Reading a nanobody interface on a Spirochaetales TPM domain

A glutamate on one of the target's helices sits at the heart of this site, within reach of arginine, tyrosine and asparagine side chains from the binder. The target is a TPM domain-containing protein from Spirochaetales, possibly a single domain of it, and the binder is a nanobody. All structures and changes in binding described here are computed, not measured.

Target sequence: MKKSLTLRILLGLIISLGRIFQIASLEVPPLSGYVNDNARLLSSSESSQIENYLAAVENSSGAQIVLLTIPSLEGDSLESFSIRVAEKWALGQSDRDDGILLLVAFI

Starting nanobody: EVQLVESGGGLVQTGDSLRLSCAASGSIGEIYYMAWFRQAPGKQRELVARVNFKLVPFYADFAKVRFTISRDTAKQTVYLQMSSLRPEDTAVYYCAVIAEGNKYWGQGTQVTVSS

Predicted structure:
Amino acid sequence: MKKSLTLRILLGLIISLGRIFQIASLEVPPLSGYVNDNARLLSSSESSQIENYLAAVENSSGAQIVLLTIPSLEGDSLESFSIRVAEKWALGQSDRDDGILLLVAFI
Amino acid sequence: EVQLVESGGGLVQTGDSLRLSCAASGSIGEIYYMAWFRQAPGKQRELVARVNFKLVPFYADFAKVRFTISRDTAKQTVYLQMSSLRPEDTAVYYCAVIAEGNKYWGQGTQVTVSS
Repeated sequence: MKKSLTLRILLGLIISLGRIFQIASLEVPPLSGYVNDNARLLSSSESSQIENYLAAVENSSGAQIVLLTIPSLEGDSLESFSIRVAEKWALGQSDRDDGILLLVAFI
Repeated sequence: EVQLVESGGGLVQTGDSLRLSCAASGSIGEIYYMAWFRQAPGKQRELVARVNFKLVPFYADFAKVRFTISRDTAKQTVYLQMSSLRPEDTAVYYCAVIAEGNKYWGQGTQVTVSS
């Protein structure tokens, strides 16, 4: 009886701790270019046109504009994920804080 | 350890050219930008030019015509070709590298342009 109660309490604690440790923290994808269409919202032609446009904007003005699309935030906060993306991708860190992340996230 | 080694500075005359080099060594992650900054005595450090991992450059207005930035990604090296140098280009020139949220600076190389 004591072993069975102790096992149930220990199992309950493990389940509770497991729930606490299941905080969703979406991995920041690798930076592949100006357009990072992970949600597949764009055709190849559309992606290339936007890529060329954003490259021209950086070349002429210095603005670092990067597009990221993702299929789901998977329970992560938009604000927290956006900050982690901007930090990992070094947006706005080259000289003047002129980095812009355009993030499209579903659900 | 990450190290940036600048070279190519020196004393030159008005109208001369110089090529600055900066080699990054050590365990640098993904390099997103390589840049040149300069600081004249009594002035704030200012951007000269930068080039990103897609090889897209950006120049400060004073550098657009006379300076060219280029990058050798295989050697992790950035160059600044300076032509038609003027006395106001006299400064310490610094290499900077931005890699995965870290910014690294070289020790600087002196460029002095005499009349």

Residues are numbered sequentially along each chain, not by an antibody scheme, so the glutamate is target E58. Mutations are always in the binder. Each variant is built on the running best, initially the starting nanobody, and compared with it.

1. What happens when Y33V in CDR1 is paired with E100L in CDR3? The pair is predicted to destabilize the complex severely. Binder Y33 lies against target E58, Q64 and S94 and hydrogen-bonds to E58 and Q64, whereas valine only grazes E58. Binder E100 hardly reaches target K88; leucine instead meets target L31, G33, Y34 and Q64 in a shifted pose. Either mutation could be responsible, and neither is kept.

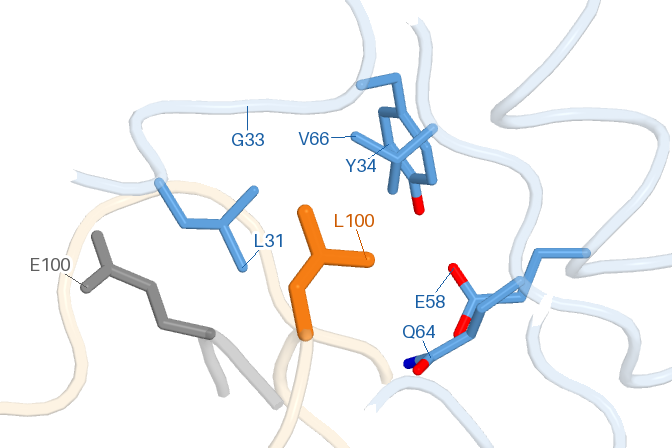
E100L near target L31, G33, Y34 and Q64, with the old binder laid onto the new pose; the old side chain is gray, the new one orange and target residues blue. Only one of the repeated predictions is pictured each time, with dashes for its possible hydrogen bonds; some don't hold up in repeat predictions, and the text doesn't count them.

2. How does the binder fare with Y32F in CDR1 and F58S in CDR2? Together they are predicted to impair binding greatly. Binder Y32 rests on target L31, W89 and A90, and binder F58 covers target S61 and G62. With a hydroxyl gone from one and a ring from the other, no reliable pose emerges, and their effects cannot be separated.

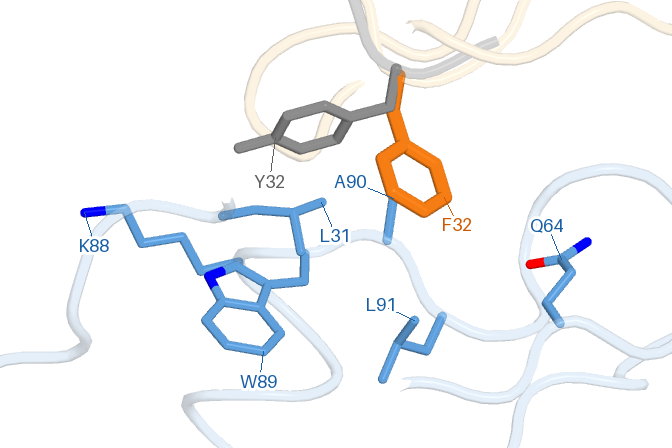
Y32F laid onto the earlier pose, near target L31, W89 and A90.

3. What does K103L in CDR3 do? It is predicted to be highly damaging. The lysine donates a hydrogen bond to the backbone of target Q93, which leucine's side chain cannot do. The variant has no dependable pose, suggesting that this loop needs a polar partner.

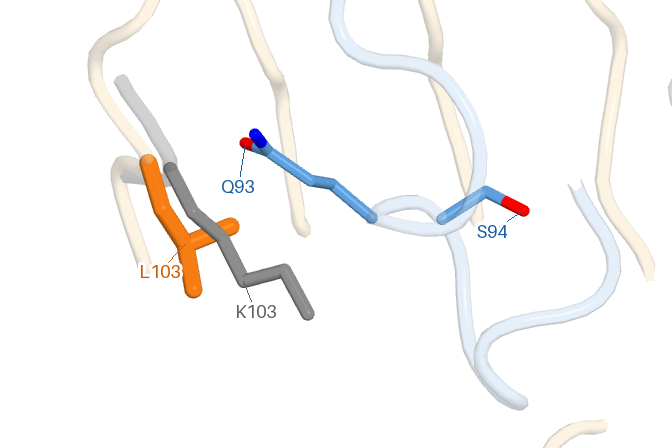
K103L laid onto the earlier pose, beside target Q93 and S94.

4. How do I98L and K103R, both in CDR3, work together? They are predicted to impair binding. Arginine retains the bond to the target Q93 backbone, while leucine trades isoleucine's contact with target S94 for A90 and Q93. Elsewhere, binder Y33 loses its hydrogen bond to target E58, and binder R50 leaves target S94. That disturbance may explain the setback.

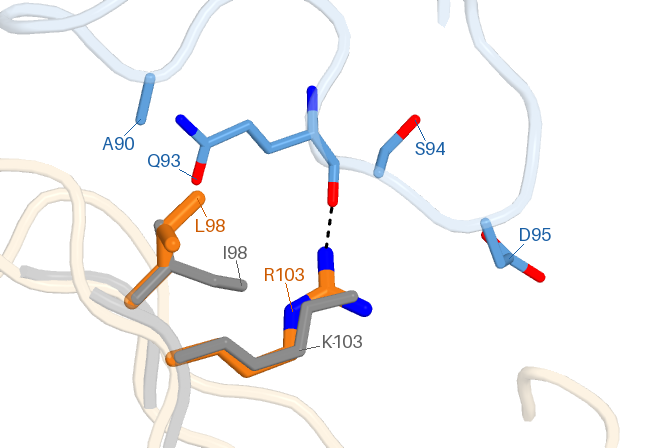
I98L and K103R with target A90, Q93 and S94.

5. What follows from F53D in CDR2? A large destabilization of the complex is predicted. The phenylalanine lies across target L31, S32 and G33, and the aspartate variant cannot be placed with confidence. A small charged group is probably a poor cover for this uncharged stretch.

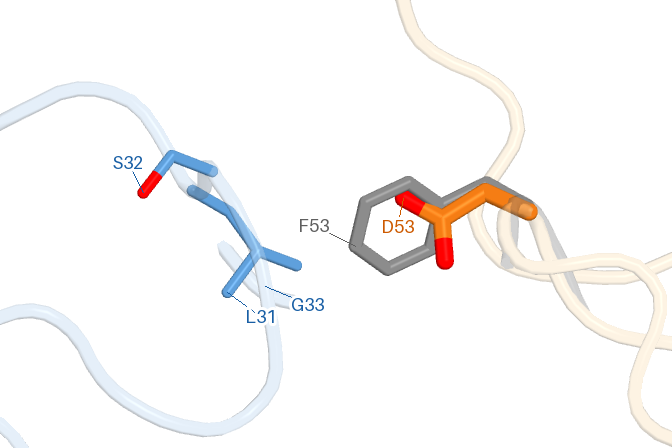
F53D laid onto the earlier pose, beside target L31, S32 and G33.

6. What is the effect of R50M in CDR2? Binding is predicted to be badly impaired. Binder R50 forms salt bridges with target E58, D95 and D98 and hydrogen-bonds to S94 and the G62 backbone. Methionine is long but offers neither charge nor donors, which likely explains why no convincing pose remains.

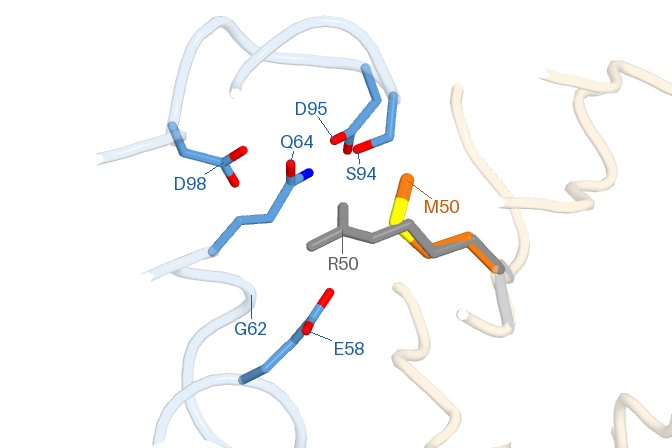
R50M laid onto the earlier pose, among target E58, G62, D95 and D98.

7. How does F58I in CDR2 turn out? It is predicted to be very damaging. The ring that covers target S61 and G62 becomes a branched side chain, and the pose becomes uncertain. Being hydrophobic appears insufficient here; a flat face may fit better.

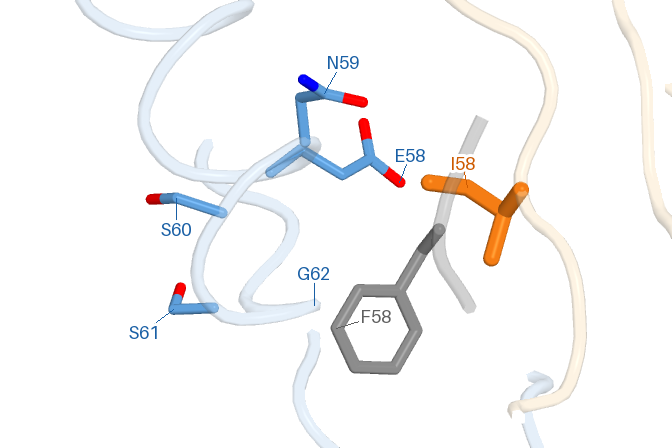
F58I near target S60, S61 and G62.

8. What comes of combining R50E in CDR2 with I98D in CDR3? The combination is predicted to destabilize the complex greatly. Glutamate replaces the arginine that pairs with target E58, D95 and D98, and aspartate replaces the isoleucine against target S94. No trustworthy pose results. Repulsion from the acidic patch is plausible, though neither mutation is isolated.

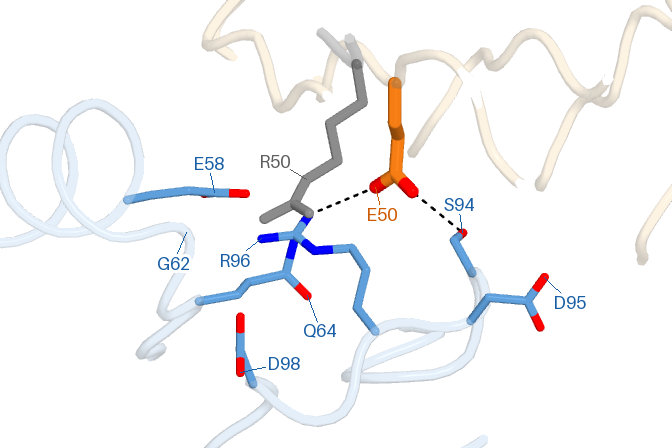
R50E with target E58, D95, R96 and D98.

9. What do K54L in CDR2 and N102D in CDR3 bring? They are predicted to stabilize the complex. The lysine leans on target Y34, while leucine covers both Y34 and G33, as binder F53 lets go of the latter. Binder position 102 has no lasting target contact before or after. Better nonpolar packing may contribute, but the credit belongs to the pair, and both enter the running best.

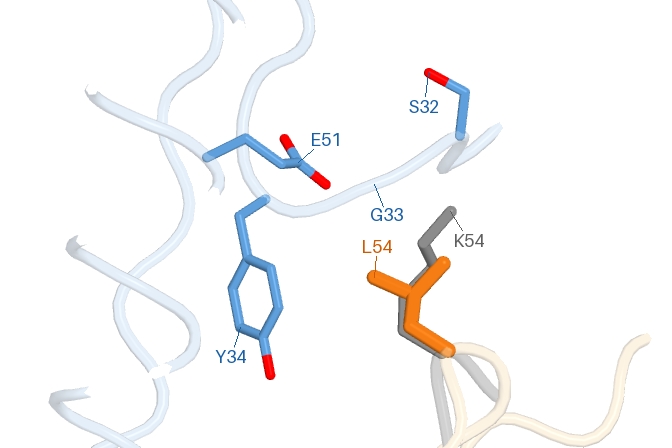
K54L beside target G33 and Y34.

10. What does P57T in CDR2 change? It is predicted to improve binding. The backbone hydrogen bond to target N59 persists, and threonine adds another hydrogen bond to that residue. The gain need not come from this addition, since removing proline may also let the backbone settle more comfortably. T57 is carried forward.

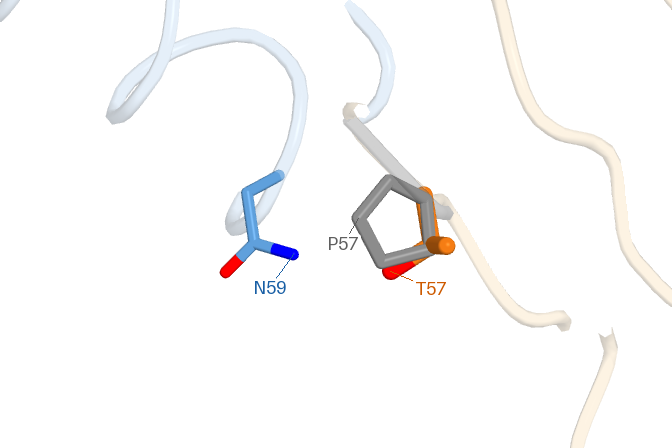
P57T beside target N59.

11. Where does I98G in CDR3 lead? The mutation is predicted to be advantageous. By now the isoleucine only brushes target A90, Q93 and S94, and glycine just skims A90. Binder Y33 leaves target E58 to lie against A90 and hydrogen-bond to its backbone, while binder Y32 releases A90 and framework F37 gains target Q93. Removing the side chain seems to make room for this rearrangement, and G98 joins the running best.

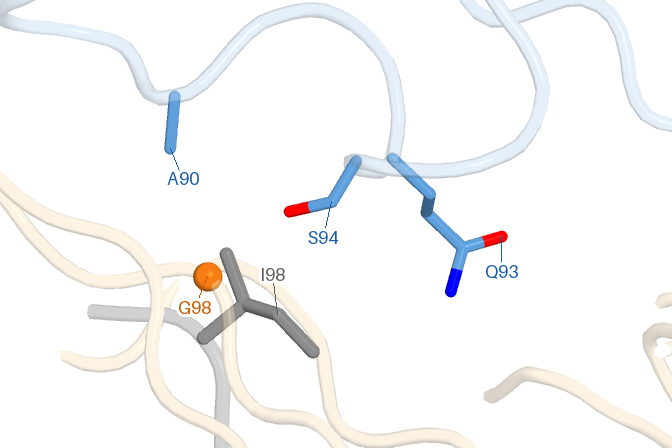
I98G near target A90, Q93 and S94.

12. How does L54F in CDR2 compare? It is predicted to impair binding sharply. The ring extends leucine's contacts with target G33 and Y34 to L31 and S32. However, binder F53 loses target L31, and binder Y33 loses target Q64 and its bond to the A90 backbone. The larger residue may crowd its neighbour, so the leucine stays.

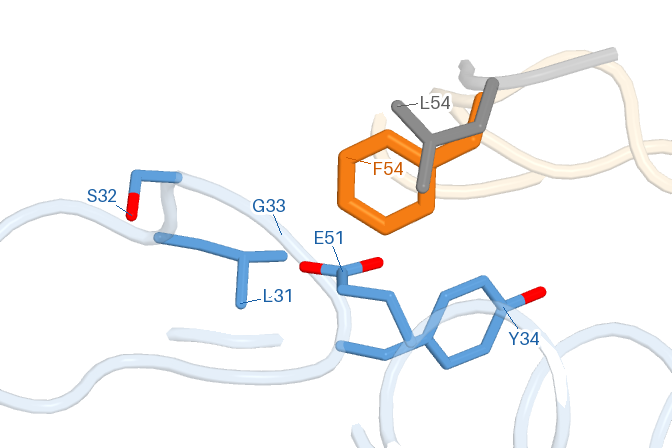
L54F with target L31, S32, G33 and Y34.

13. What does F53D do on the present running best? Severe damage is again predicted. Binder F53 now covers target L31 and S32, and with aspartate there is no credible pose. The adjacent binder L54 apparently cannot make up for the missing ring.

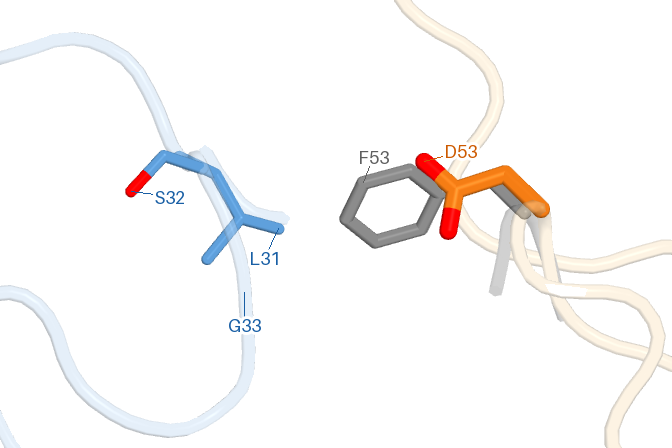
F53D laid onto the earlier pose, near target L31, S32 and G33.

14. How does F58I behave in this setting? It is predicted to destabilize the complex markedly. Phenylalanine spans target S60, S61 and G62, but isoleucine reaches only G62. Binder V56 also loses target A55, and binder Y33 loses target Q64 and its A90 backbone bond. The reduced coverage supports the idea that this shallow surface suits a flat ring.

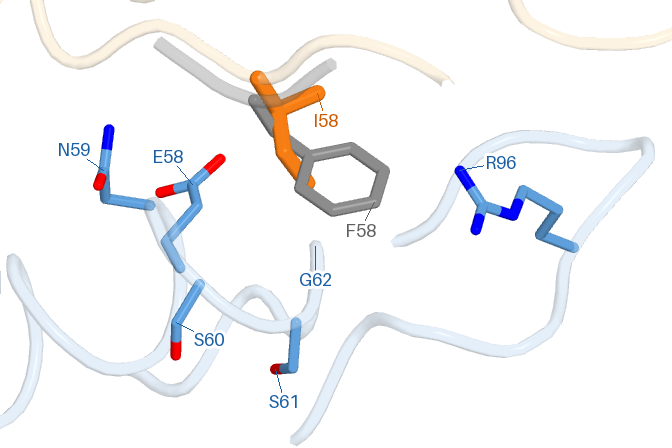
F58I beside target S60, S61 and G62.

15. What results from R50Y in CDR2? Binding is predicted to be impaired. Tyrosine hydrogen-bonds to target E58 and the G62 backbone, but gives up arginine's salt bridges to E58 and D98 and its contacts with Q64 and Q93. Binder Y33 also slips from target Q64 and A90. Hydrogen bonds seem an incomplete substitute for positive charge, even with arginine sitting close to target R96.

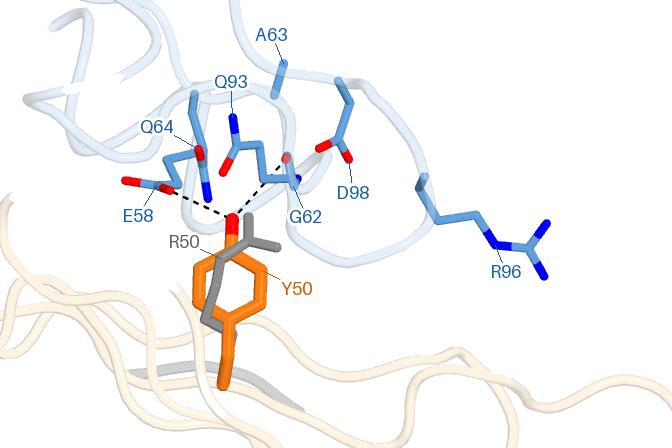
R50Y among target E58, G62, Q64, R96 and D98.

16. What does K103R do by itself? It is predicted to be tolerated, with essentially no change. Like lysine, arginine rests on target A90 and hydrogen-bonds to the backbone of L91 and G92. Binder Y33 loses target Q64 and its A90 backbone bond here too, so those losses alone probably do not explain other setbacks. The running best keeps lysine.

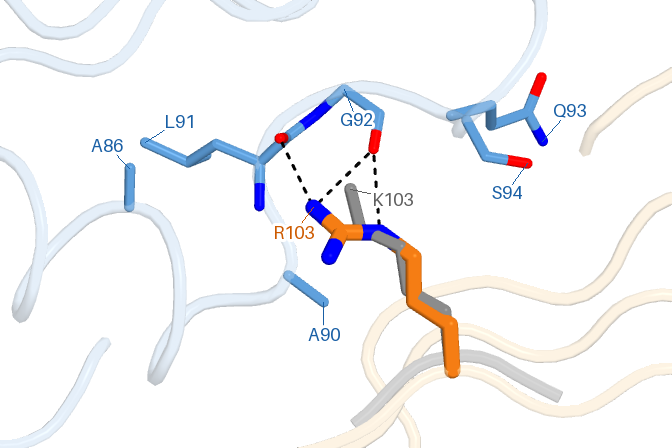
K103R with target A90, L91 and G92.

17. How does G101D in CDR3 play out? It is predicted to be strongly damaging. The backbone-to-backbone hydrogen bond with target K88 survives. Framework L47 gains target Q93, while binder L54 loses target G33 and binder Y33 again loses Q64 and its A90 bond. These contacts leave the size of the loss unexplained; aspartate may strain the loop or be repelled by nearby target E87.

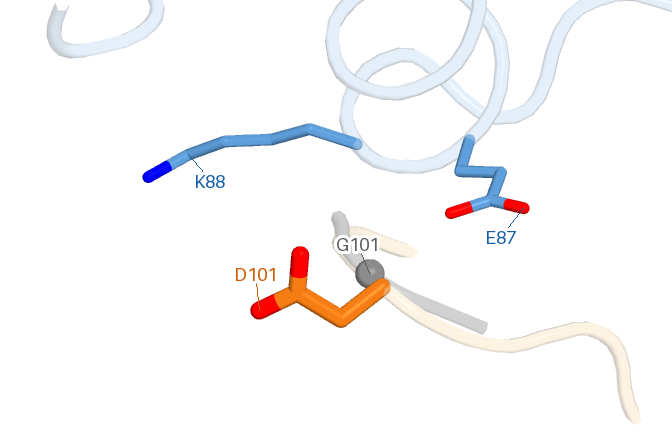
G101D beside target E87 and K88.

18. What difference does T57Y in CDR2 make? The predicted effect on binding is neutral. Both residues meet target N59 through a backbone hydrogen bond alone, as threonine's additional bond is no longer seen in the running best. This suggests that the earlier gain owed more to removing proline than to threonine itself. T57 stays.

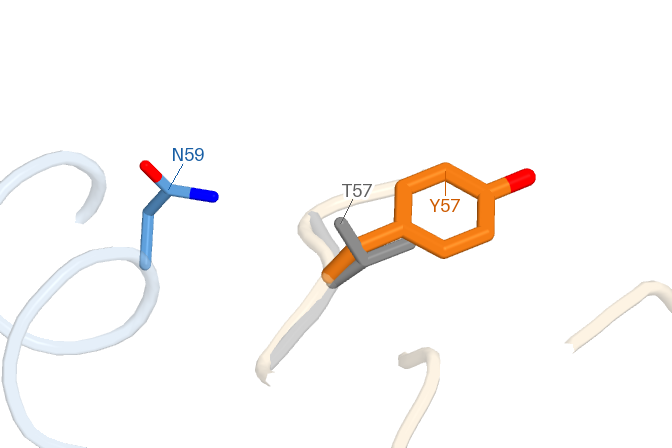
T57Y next to target N59.

19. What happens when F58Y in CDR2 accompanies K103R in CDR3? The pair is predicted to destabilize the complex substantially. Tyrosine still covers target S60, S61 and G62, but arginine leaves target A90 and the L91 and G92 backbone for Q93. Binder Y33 loses target Q64 and A90, while binder Y32 regains A90. Since K103R alone is tolerated, the added hydroxyl, or its combination with arginine, is the likely cause. Neither is kept.

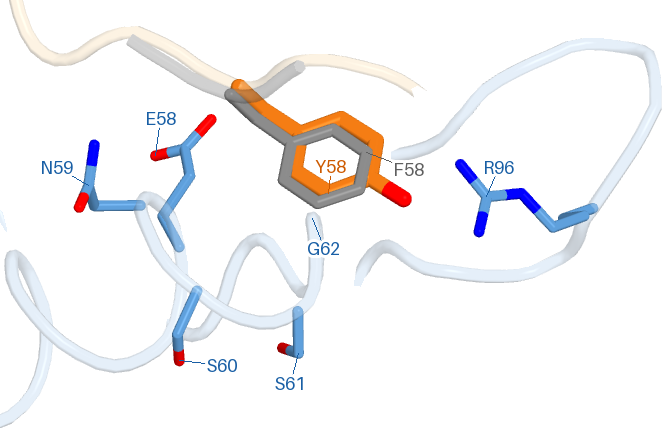
F58Y near target S60, S61 and G62.

The best design overall is variant 11, which carries K54L, P57T, I98G and N102D. It is predicted to bind far better than the starting nanobody, with a confidently modelled interface.

Final nanobody: EVQLVESGGGLVQTGDSLRLSCAASGSIGEIYYMAWFRQAPGKQRELVARVNFLLVTFYADFAKVRFTISRDTAKQTVYLQMSSLRPEDTAVYYCAVGAEGDKYWGQGTQVTVSS

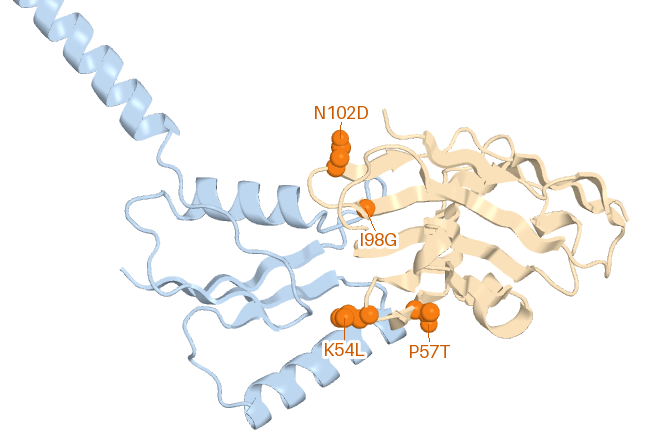
The whole final complex, with the target pale blue, the binder pale orange and side chains that differ from the start as orange spheres.

For this target, the predictions favor arginine at binder position 50, paired with target E58 and D98, while binder N52 hydrogen-bonds to target E58 and Y34. Around that polar centre they favor phenylalanine at binder 53, over target L31 and S32, and at binder 58, over target S60 to G62. Leucine suits binder 54, against target G33 and Y34, although it is tested only alongside N102D. Binder 57 holds target N59 through its backbone and accepts threonine or tyrosine.

Along the target stretch from K88 to Q93, the predictions favor glycine at binder 98 and 101, and a long, positively charged hydrogen-bond donor at 103. Binder Y32 and Y33 also carry this side of the interface, though neither is tested alone. They disfavor removing the positive charge at binder 50 or 103, aspartate at 53 or 101, a bulky ring at 54, and every replacement tried for binder F58.